How can a small helical protein cover a greasy patch while satisfying the charges around it? That is the problem posed by this HEPN domain-containing protein from the TACK group, whose helices present leucine, isoleucine, valine and phenylalanine among acidic and basic side chains. All structures and binding outcomes here are computed, not measured.

Target: MMDEYRKGWALRYLREAKAELEAARKIPYMAPSLVVESIRKARNAIYYSLGEPAFIEVLVREEARKVKPTNDSVLRFLMEIEEMVQQLAQLEEVNGEAMMNQADTLVQIATDIVETLTEERFEN

Starting design, an 87-residue minibinder: NEAERKRIKRQLIEIVDELISEVGELLKQDPTDEELEEALNKIYDVQEILKEAAKKDPKDQKLVDILSAVLTLAANRIEDILEENAQ

Computed backbone of the complex, before any changes:
Amino acid sequence: MMDEYRKGWALRYLREAKAELEAARKIPYMAPSLVVESIRKARNAIYYSLGEPAFIEVLVREEARKVKPTNDSVLRFLMEIEEMVQQLAQLEEVNGEAMMNQADTLVQIATDIVETLTEERFEN
Amino acid sequence: NEAERKRIKRQLIEIVDELISEVGELLKQDPTDEELEEALNKIYDVQEILKEAAKKDPKDQKLVDILSAVLTLAANRIEDILEENAQ
Repeated sequence: MMDEYRKGWALRYLREAKAELEAARKIPYMAPSLVVESIRKARNAIYYSLGEPAFIEVLVREEARKVKPTNDSVLRFLMEIEEMVQQLAQLEEVNGEAMMNQADTLVQIATDIVETLTEERFEN
Repeated sequence: NEAERKRIKRQLIEIVDELISEVGELLKQDPTDEELEEALNKIYDVQEILKEAAKKDPKDQKLVDILSAVLTLAANRIEDILEENAQ
């Protein structure tokens, strides 16, 4: 069951992720860094909603270090998200549309989880 | 109906939250192989429930995929420990 500390952080990260994604749509020259920040915060909102975020971070990072890549496309998506958050992708040119799509998907998932668990309605 | 589907979705997210928290605590307590296998079986059971939920509402497929992937990460960790213990 999610406690008030985790609720507060999940809500805060989600709101910031949404704001940064909106800003990325409006300010194209800043979009790569804003999209990465949006992804990081949406990921954190999900992690704070699903048990202990530090534990999930360890699980993701340990899996990402394995030599054998997973065939599971969703696990590969999580591995790519973790790589971007570790800022390796921020130092390189990346496809902005692919990153924008990943950010949008992750924010939608985070919104669905956080609103369900906190009964918060963002459109009210 | 929509209200019932939302309640079911909430229950799925809460089950995953509770199970991931349970696994996190279990791994801190030097668990027996039997405890690890029980946790693994719970993970697989919840993943089947998630798979069935996605069939009933395809719009939730992305949510279900993320929840199931987090469970797979936990299962992989447990399987790694079981392999180490068997050596």

Each variant is made from the best design so far, called the baseline, and compared with it. Mutations always belong to the binder.

## Variant 1

Binder E52, on helix 2, makes no steady target contact. Does E52Q help, hurt or make no difference?

Prediction: Neutral. Glutamine makes no steady contact either, suggesting that this charge matters little. The baseline stays.

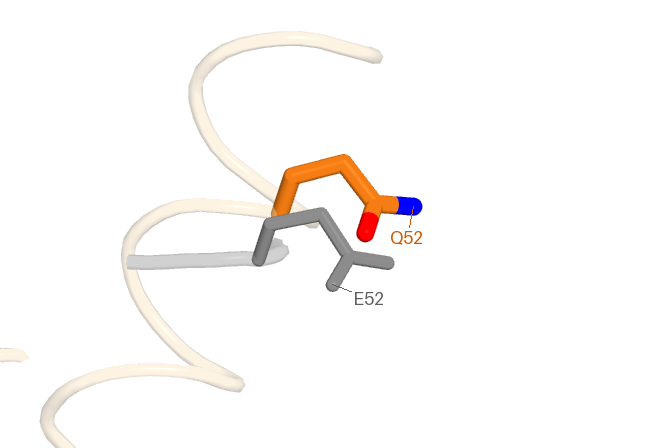
E52Q, with the old side chain gray and the new one orange; target residues, blue in close-ups, are too distant to appear. Dashes in these pictures mark polar contacts in a single prediction; the text counts only contacts that most of the models share.

## Variant 2

R77, on binder helix 3, rests against target L59 and forms a salt bridge with target E62. Does R77H improve or worsen binding?

Prediction: Neither, so the baseline stands. Histidine keeps the L59 contact and hydrogen-bonds to E62, apparently an adequate substitute for the ion pair.

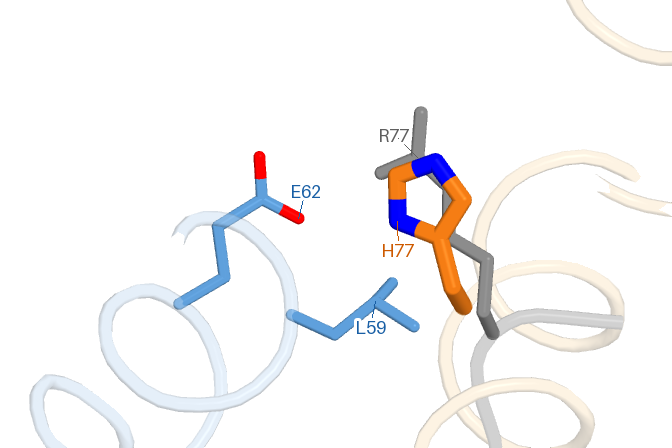
R77H beside target L59 and E62.

## Variant 3

What happens with I15M/E52Q, on helices 1 and 2, where neither original residue steadily touches the target?

Prediction: Binding probably improves, and both mutations enter the baseline. Neither new residue engages the target, though binder I66 gains contact with target V74. Since E52Q alone looks neutral, I15M or the combination may act indirectly.

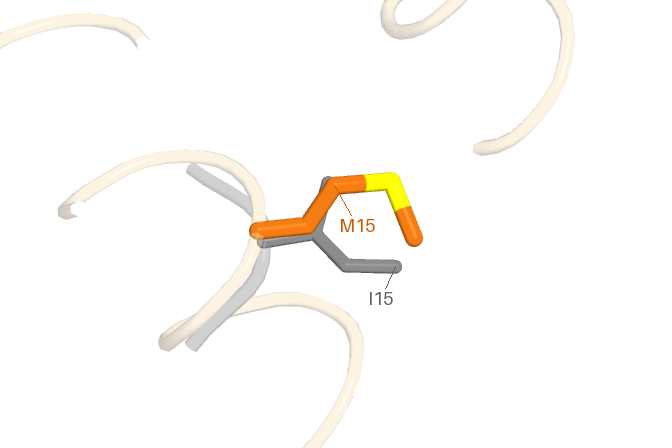
I15M, with no target residue near enough to draw.

## Variant 4

Binder S21, on helix 1, grazes target G51 and E52, while L73, on helix 3, nestles among target L59, V60, E63 and L75. Is S21R/L73F worth making?

Prediction: Probably not; binding is expected to fall sharply, and the baseline stays. The complex cannot be modelled reliably. Either larger side chain might crowd the interface.

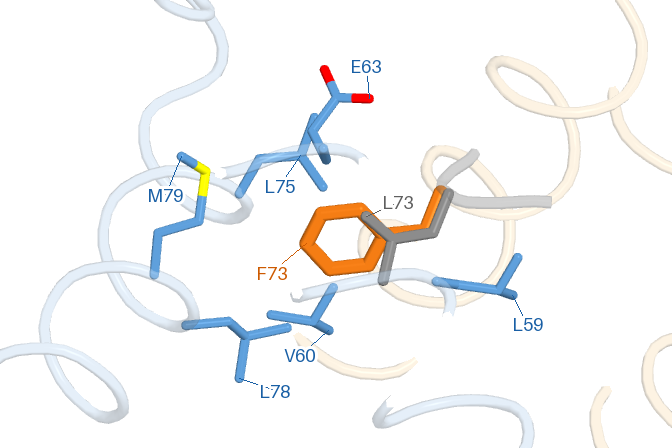
L73F with target L59, V60, E63 and L75.

## Variant 5

T32 lies in a binder loop, without a steady target partner. How does T32S rate?

Prediction: Neutral, leaving the baseline unchanged. Serine finds no partner either. Binder I66 loses its contact with target V74, suggesting that this contact contributes little.

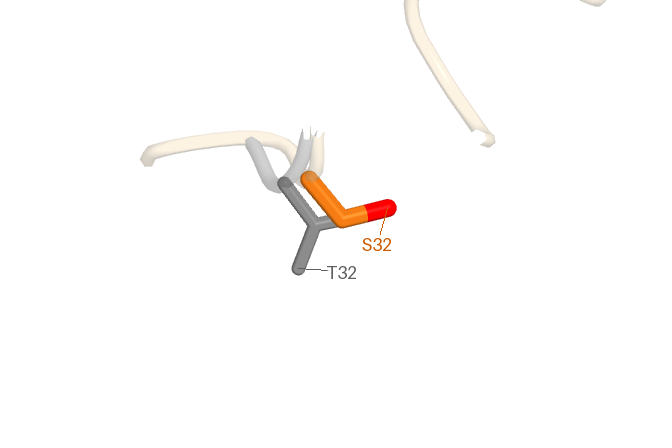
T32S, with no target residue in range.

## Variant 6

Binder D65, on helix 3, leans on target V74. Is binding better or worse with D65I?

Prediction: Worse, so the baseline keeps aspartate. Isoleucine still touches V74, and the contacts do not explain the decline. A hydrophobic neighbour need not call for a hydrophobic replacement.

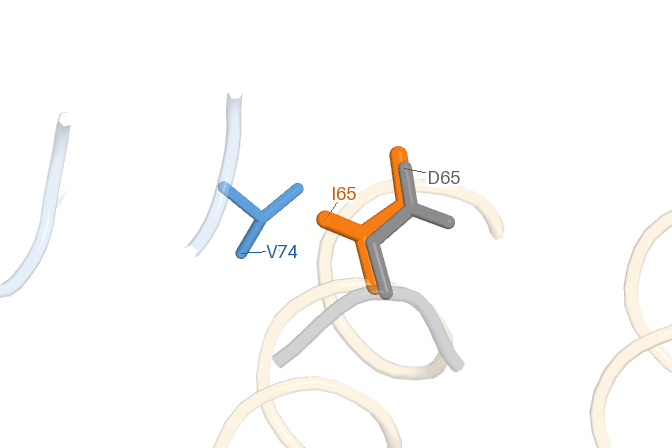
D65I next to target V74.

## Variant 7

Binder L73 sits among target L59, V60, E63 and L75, and binder R77 also touches L59. What follows from L73V/R77N?

Prediction: Binding probably deteriorates greatly, and the baseline holds. No dependable binding arrangement emerges. Shortening both side chains may leave the hydrophobic patch poorly covered, though their effects cannot be separated.

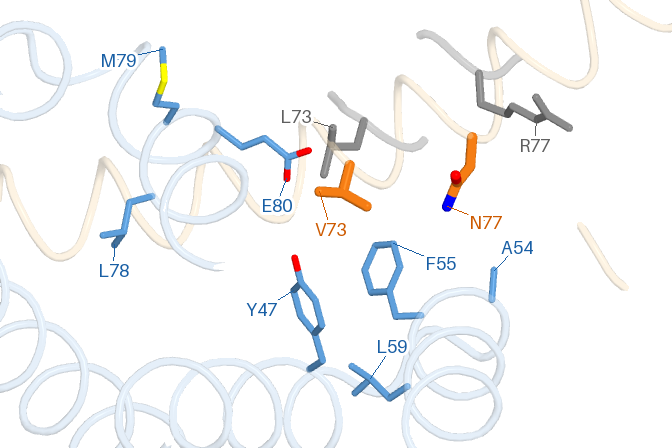
L73V/R77N with target residues including F55, L59 and L78.

## Variant 8

Binder K28, on helix 1, forms a salt bridge with target E52, and binder R77 lies against target L59. Would K28W/R77M pay off?

Prediction: Not for binding; little change is expected, and the baseline remains. Tryptophan has no steady partner, methionine lies against target L59 and E62, and binder I66 leaves target V74. Neither positive charge seems essential.

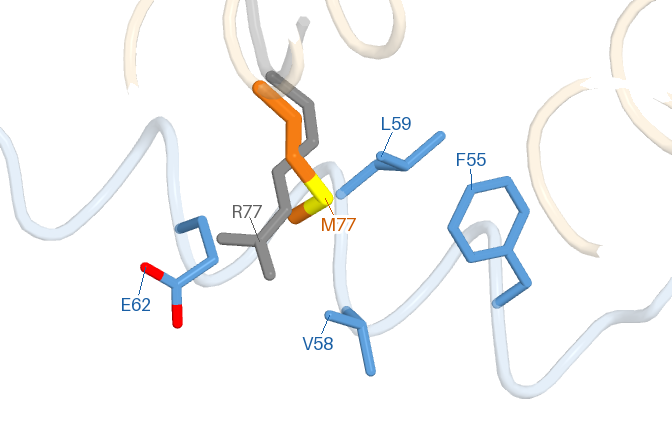
R77M near target F55, V58, L59 and E62.

## Variant 9

Binder Q47, on helix 2, and S68, on helix 3, lack lasting target contacts. Is Q47L/S68N helpful, harmful or neutral?

Prediction: Helpful, and both mutations join the baseline. Neither replacement gains a steady contact, so the interface does not explain the benefit or reveal which mutation supplies it.

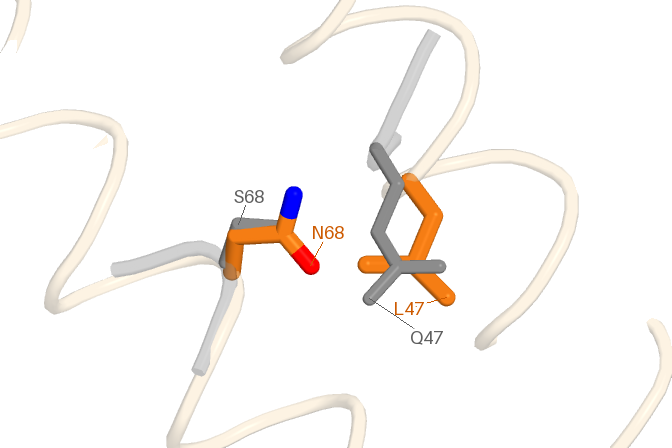
Q47L/S68N, with no target residue close enough to show.

## Variant 10

Binder R7, on helix 1, has no regular target partner, whereas L73 meets target L59, V60, E63 and L75. Does R7T/L73M strengthen or weaken binding?

Prediction: It weakens it greatly, so the baseline stays. Threonine makes no steady contact and methionine keeps leucine's neighbours, but binder R10 loses a hydrogen bond to the target L117 backbone. Flexible methionine may fit less well, or threonine may destabilize its helix.

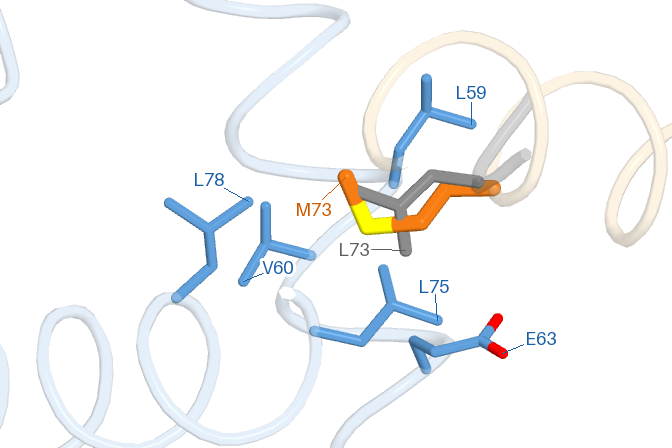
L73M amid target L59, V60, E63, L75 and L78.

## Variant 11

Binder D17, on helix 1, pairs with target R6, touches L50 and hydrogen-bonds to the G51 backbone. Binder N76, on helix 3, hydrogen-bonds to target E63. What does D17N/N76S do?

Prediction: Binding probably drops steeply, and the baseline is kept. N17 still touches L50 but bonds to the target S49 backbone, while S76 bonds to target K66. Among other shifts, binder S21 gains a hydrogen bond to R6. These bonds may not compensate for the lost salt bridge, although neither mutation is tested alone.

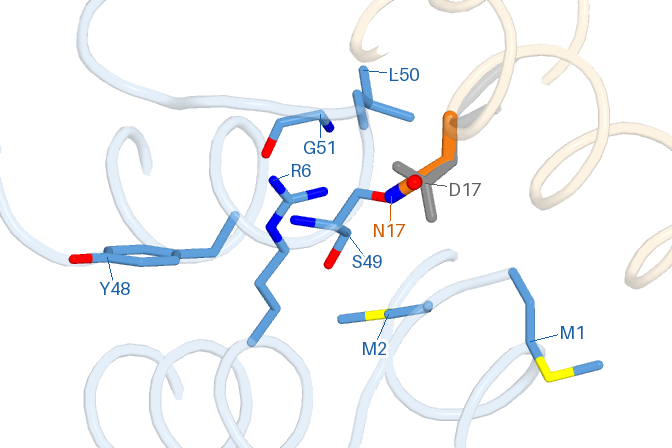
D17N with target residues including R6, S49, L50 and G51.

## Variant 12

Binder K9, on helix 1, forms a salt bridge with target D112, and binder L73 covers the patch around target V60. Is K9S/L73F worthwhile?

Prediction: Probably not; a large loss is expected, and the baseline stands. The binder's placement becomes uncertain. Both variants containing L73F fare this way, hinting that the ring is too bulky, though losing lysine's charge could contribute.

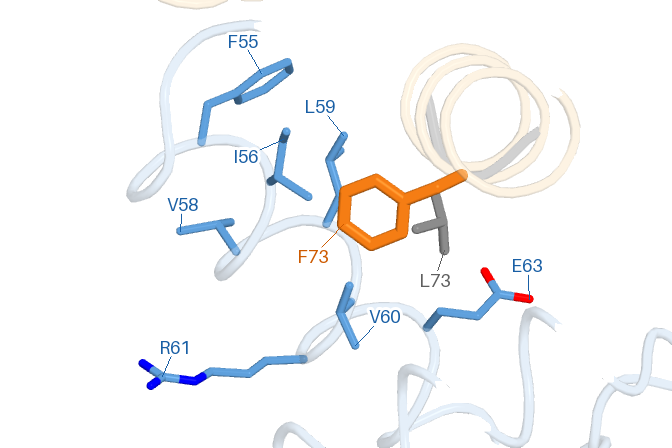
L73F laid onto the earlier design's pose, with target residues including L59, V60 and E63.

## Variant 13

How does L73N rate by itself, replacing the binder leucine that contacts target L59, V60, E63 and L75?

Prediction: It hurts badly, and the baseline keeps leucine. The model gives no trustworthy pose. Asparagine is roughly leucine's size but polar, so this spot likely needs a hydrophobic side chain.

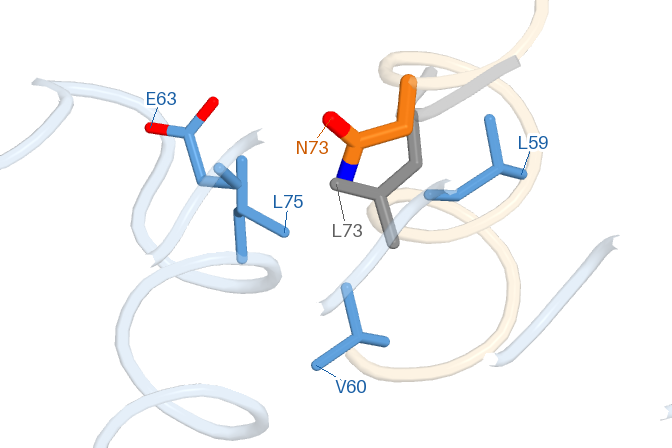
L73N among target L59, V60, E63 and L75.

## Variant 14

Binder E18, on helix 1, has no persistent target contact. Does E18V improve or worsen binding?

Prediction: It improves it greatly and enters the baseline. Valine has no steady partner, but binder E14 now touches target M1 and hydrogen-bonds to its backbone, and binder L63 meets target T116. Binder K9, R10 and I13 lose links to target D112, L117 and I113, respectively. The benefit may come from a subtle reseating of the binder.

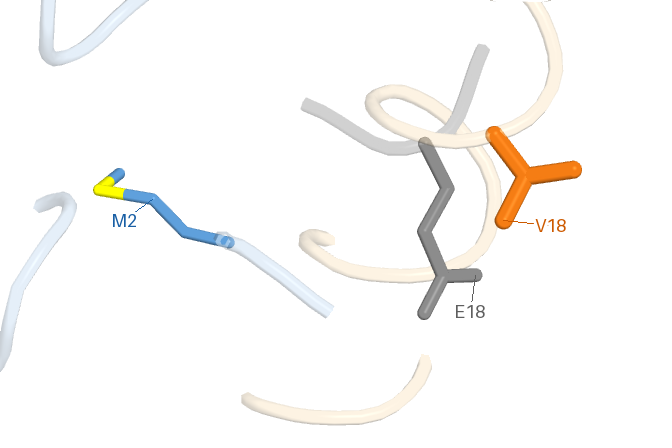
E18V near target M2.

## Variant 15

Binder E14, on helix 1, holds target M1, and binder A69, on helix 3, touches target V74. What happens with E14I/A69R?

Prediction: Binding probably suffers heavily, so the baseline stays. The pose shifts: I14 meets target T116, R69 has no steady partner, and the salt bridges to target R6 and E119 break, although the one to D112 returns. Isoleucine's side chain cannot hydrogen-bond, and arginine may not fit where alanine does; either could be responsible.

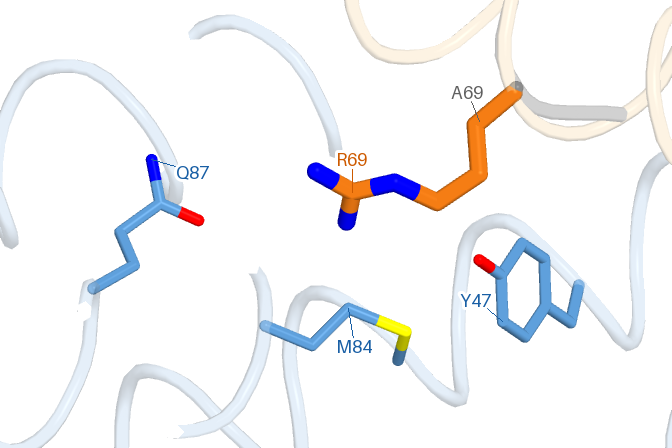
A69R, with the old binder laid onto the new pose, beside target Y47, M84 and Q87.

## Variant 16

On binder helix 3, I66 presses against target I113, T116 and L117, and V70 against target L50. Is I66L/V70I worth adopting?

Prediction: Probably not; a steep fall is expected, and the baseline holds. L66 instead meets target I46, L78 and I109, while I70 only brushes L50. Other contacts rearrange, including loss of binder E14's hydrogen bond to target M1. Both mutations preserve hydrophobicity, so shape likely matters here.

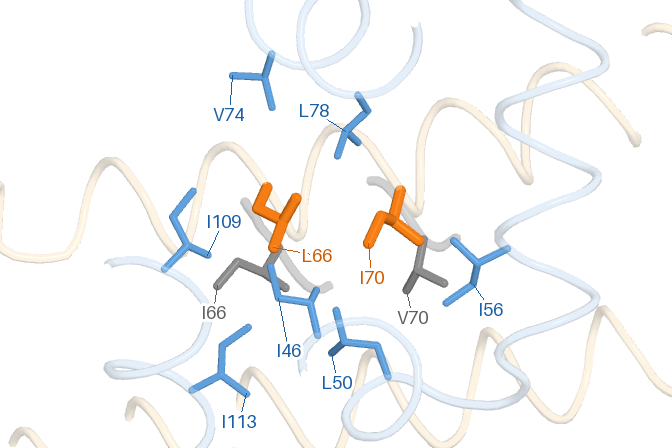
I66L/V70I with target residues including I46, L50, L78 and I109.

## The resulting design

The best design is variant 14, carrying I15M/E18V/Q47L/E52Q/S68N. It is predicted to bind far better than the start, with a confidently modelled interface.

Its sequence: NEAERKRIKRQLIEMVDVLISEVGELLKQDPTDEELEEALNKIYDVLEILKQAAKKDPKDQKLVDILNAVLTLAANRIEDILEENAQ

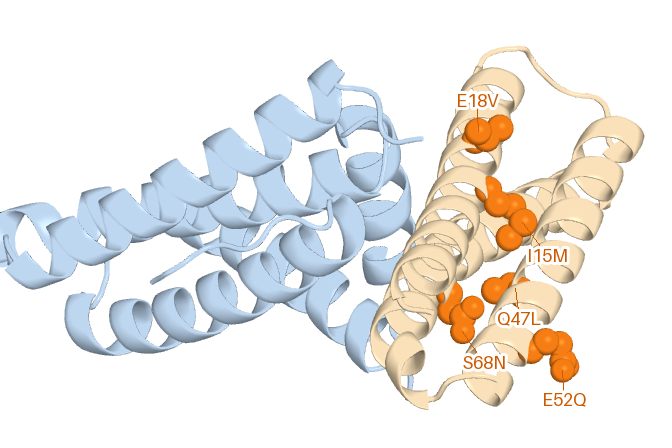
The final complex, with the target pale blue, the binder pale orange and side chains that differ from the start as orange spheres.

## What does this target want from a binder?

The predictions favor closely fitted hydrophobic side chains. On binder helix 3, leucine at 73 meets target L59, V60, E63 and L75; I66 covers target I113, T116 and L117; and L63, A69 and V70 meet target T116, V74 and L50, respectively. On helix 1, I13 touches target L117, while I20 and L27 cover target F55.

Around this core, the favored design pairs binder D17, R10, K62 and D80 with the opposite charges of target R6, E119, D112 and K66. Binder E14 and N76 add hydrogen bonds to target M1 and E63. Position 77 appears tolerant of histidine or methionine.

The predictions argue against replacing binder L73 or putting isoleucine at 65. Paired mutations also counsel caution about neutralizing D17, enlarging A69 or reshaping I66 and V70. Every predicted gain comes from positions without steady target contacts, which favors preserving the interface residues and exploring those around them.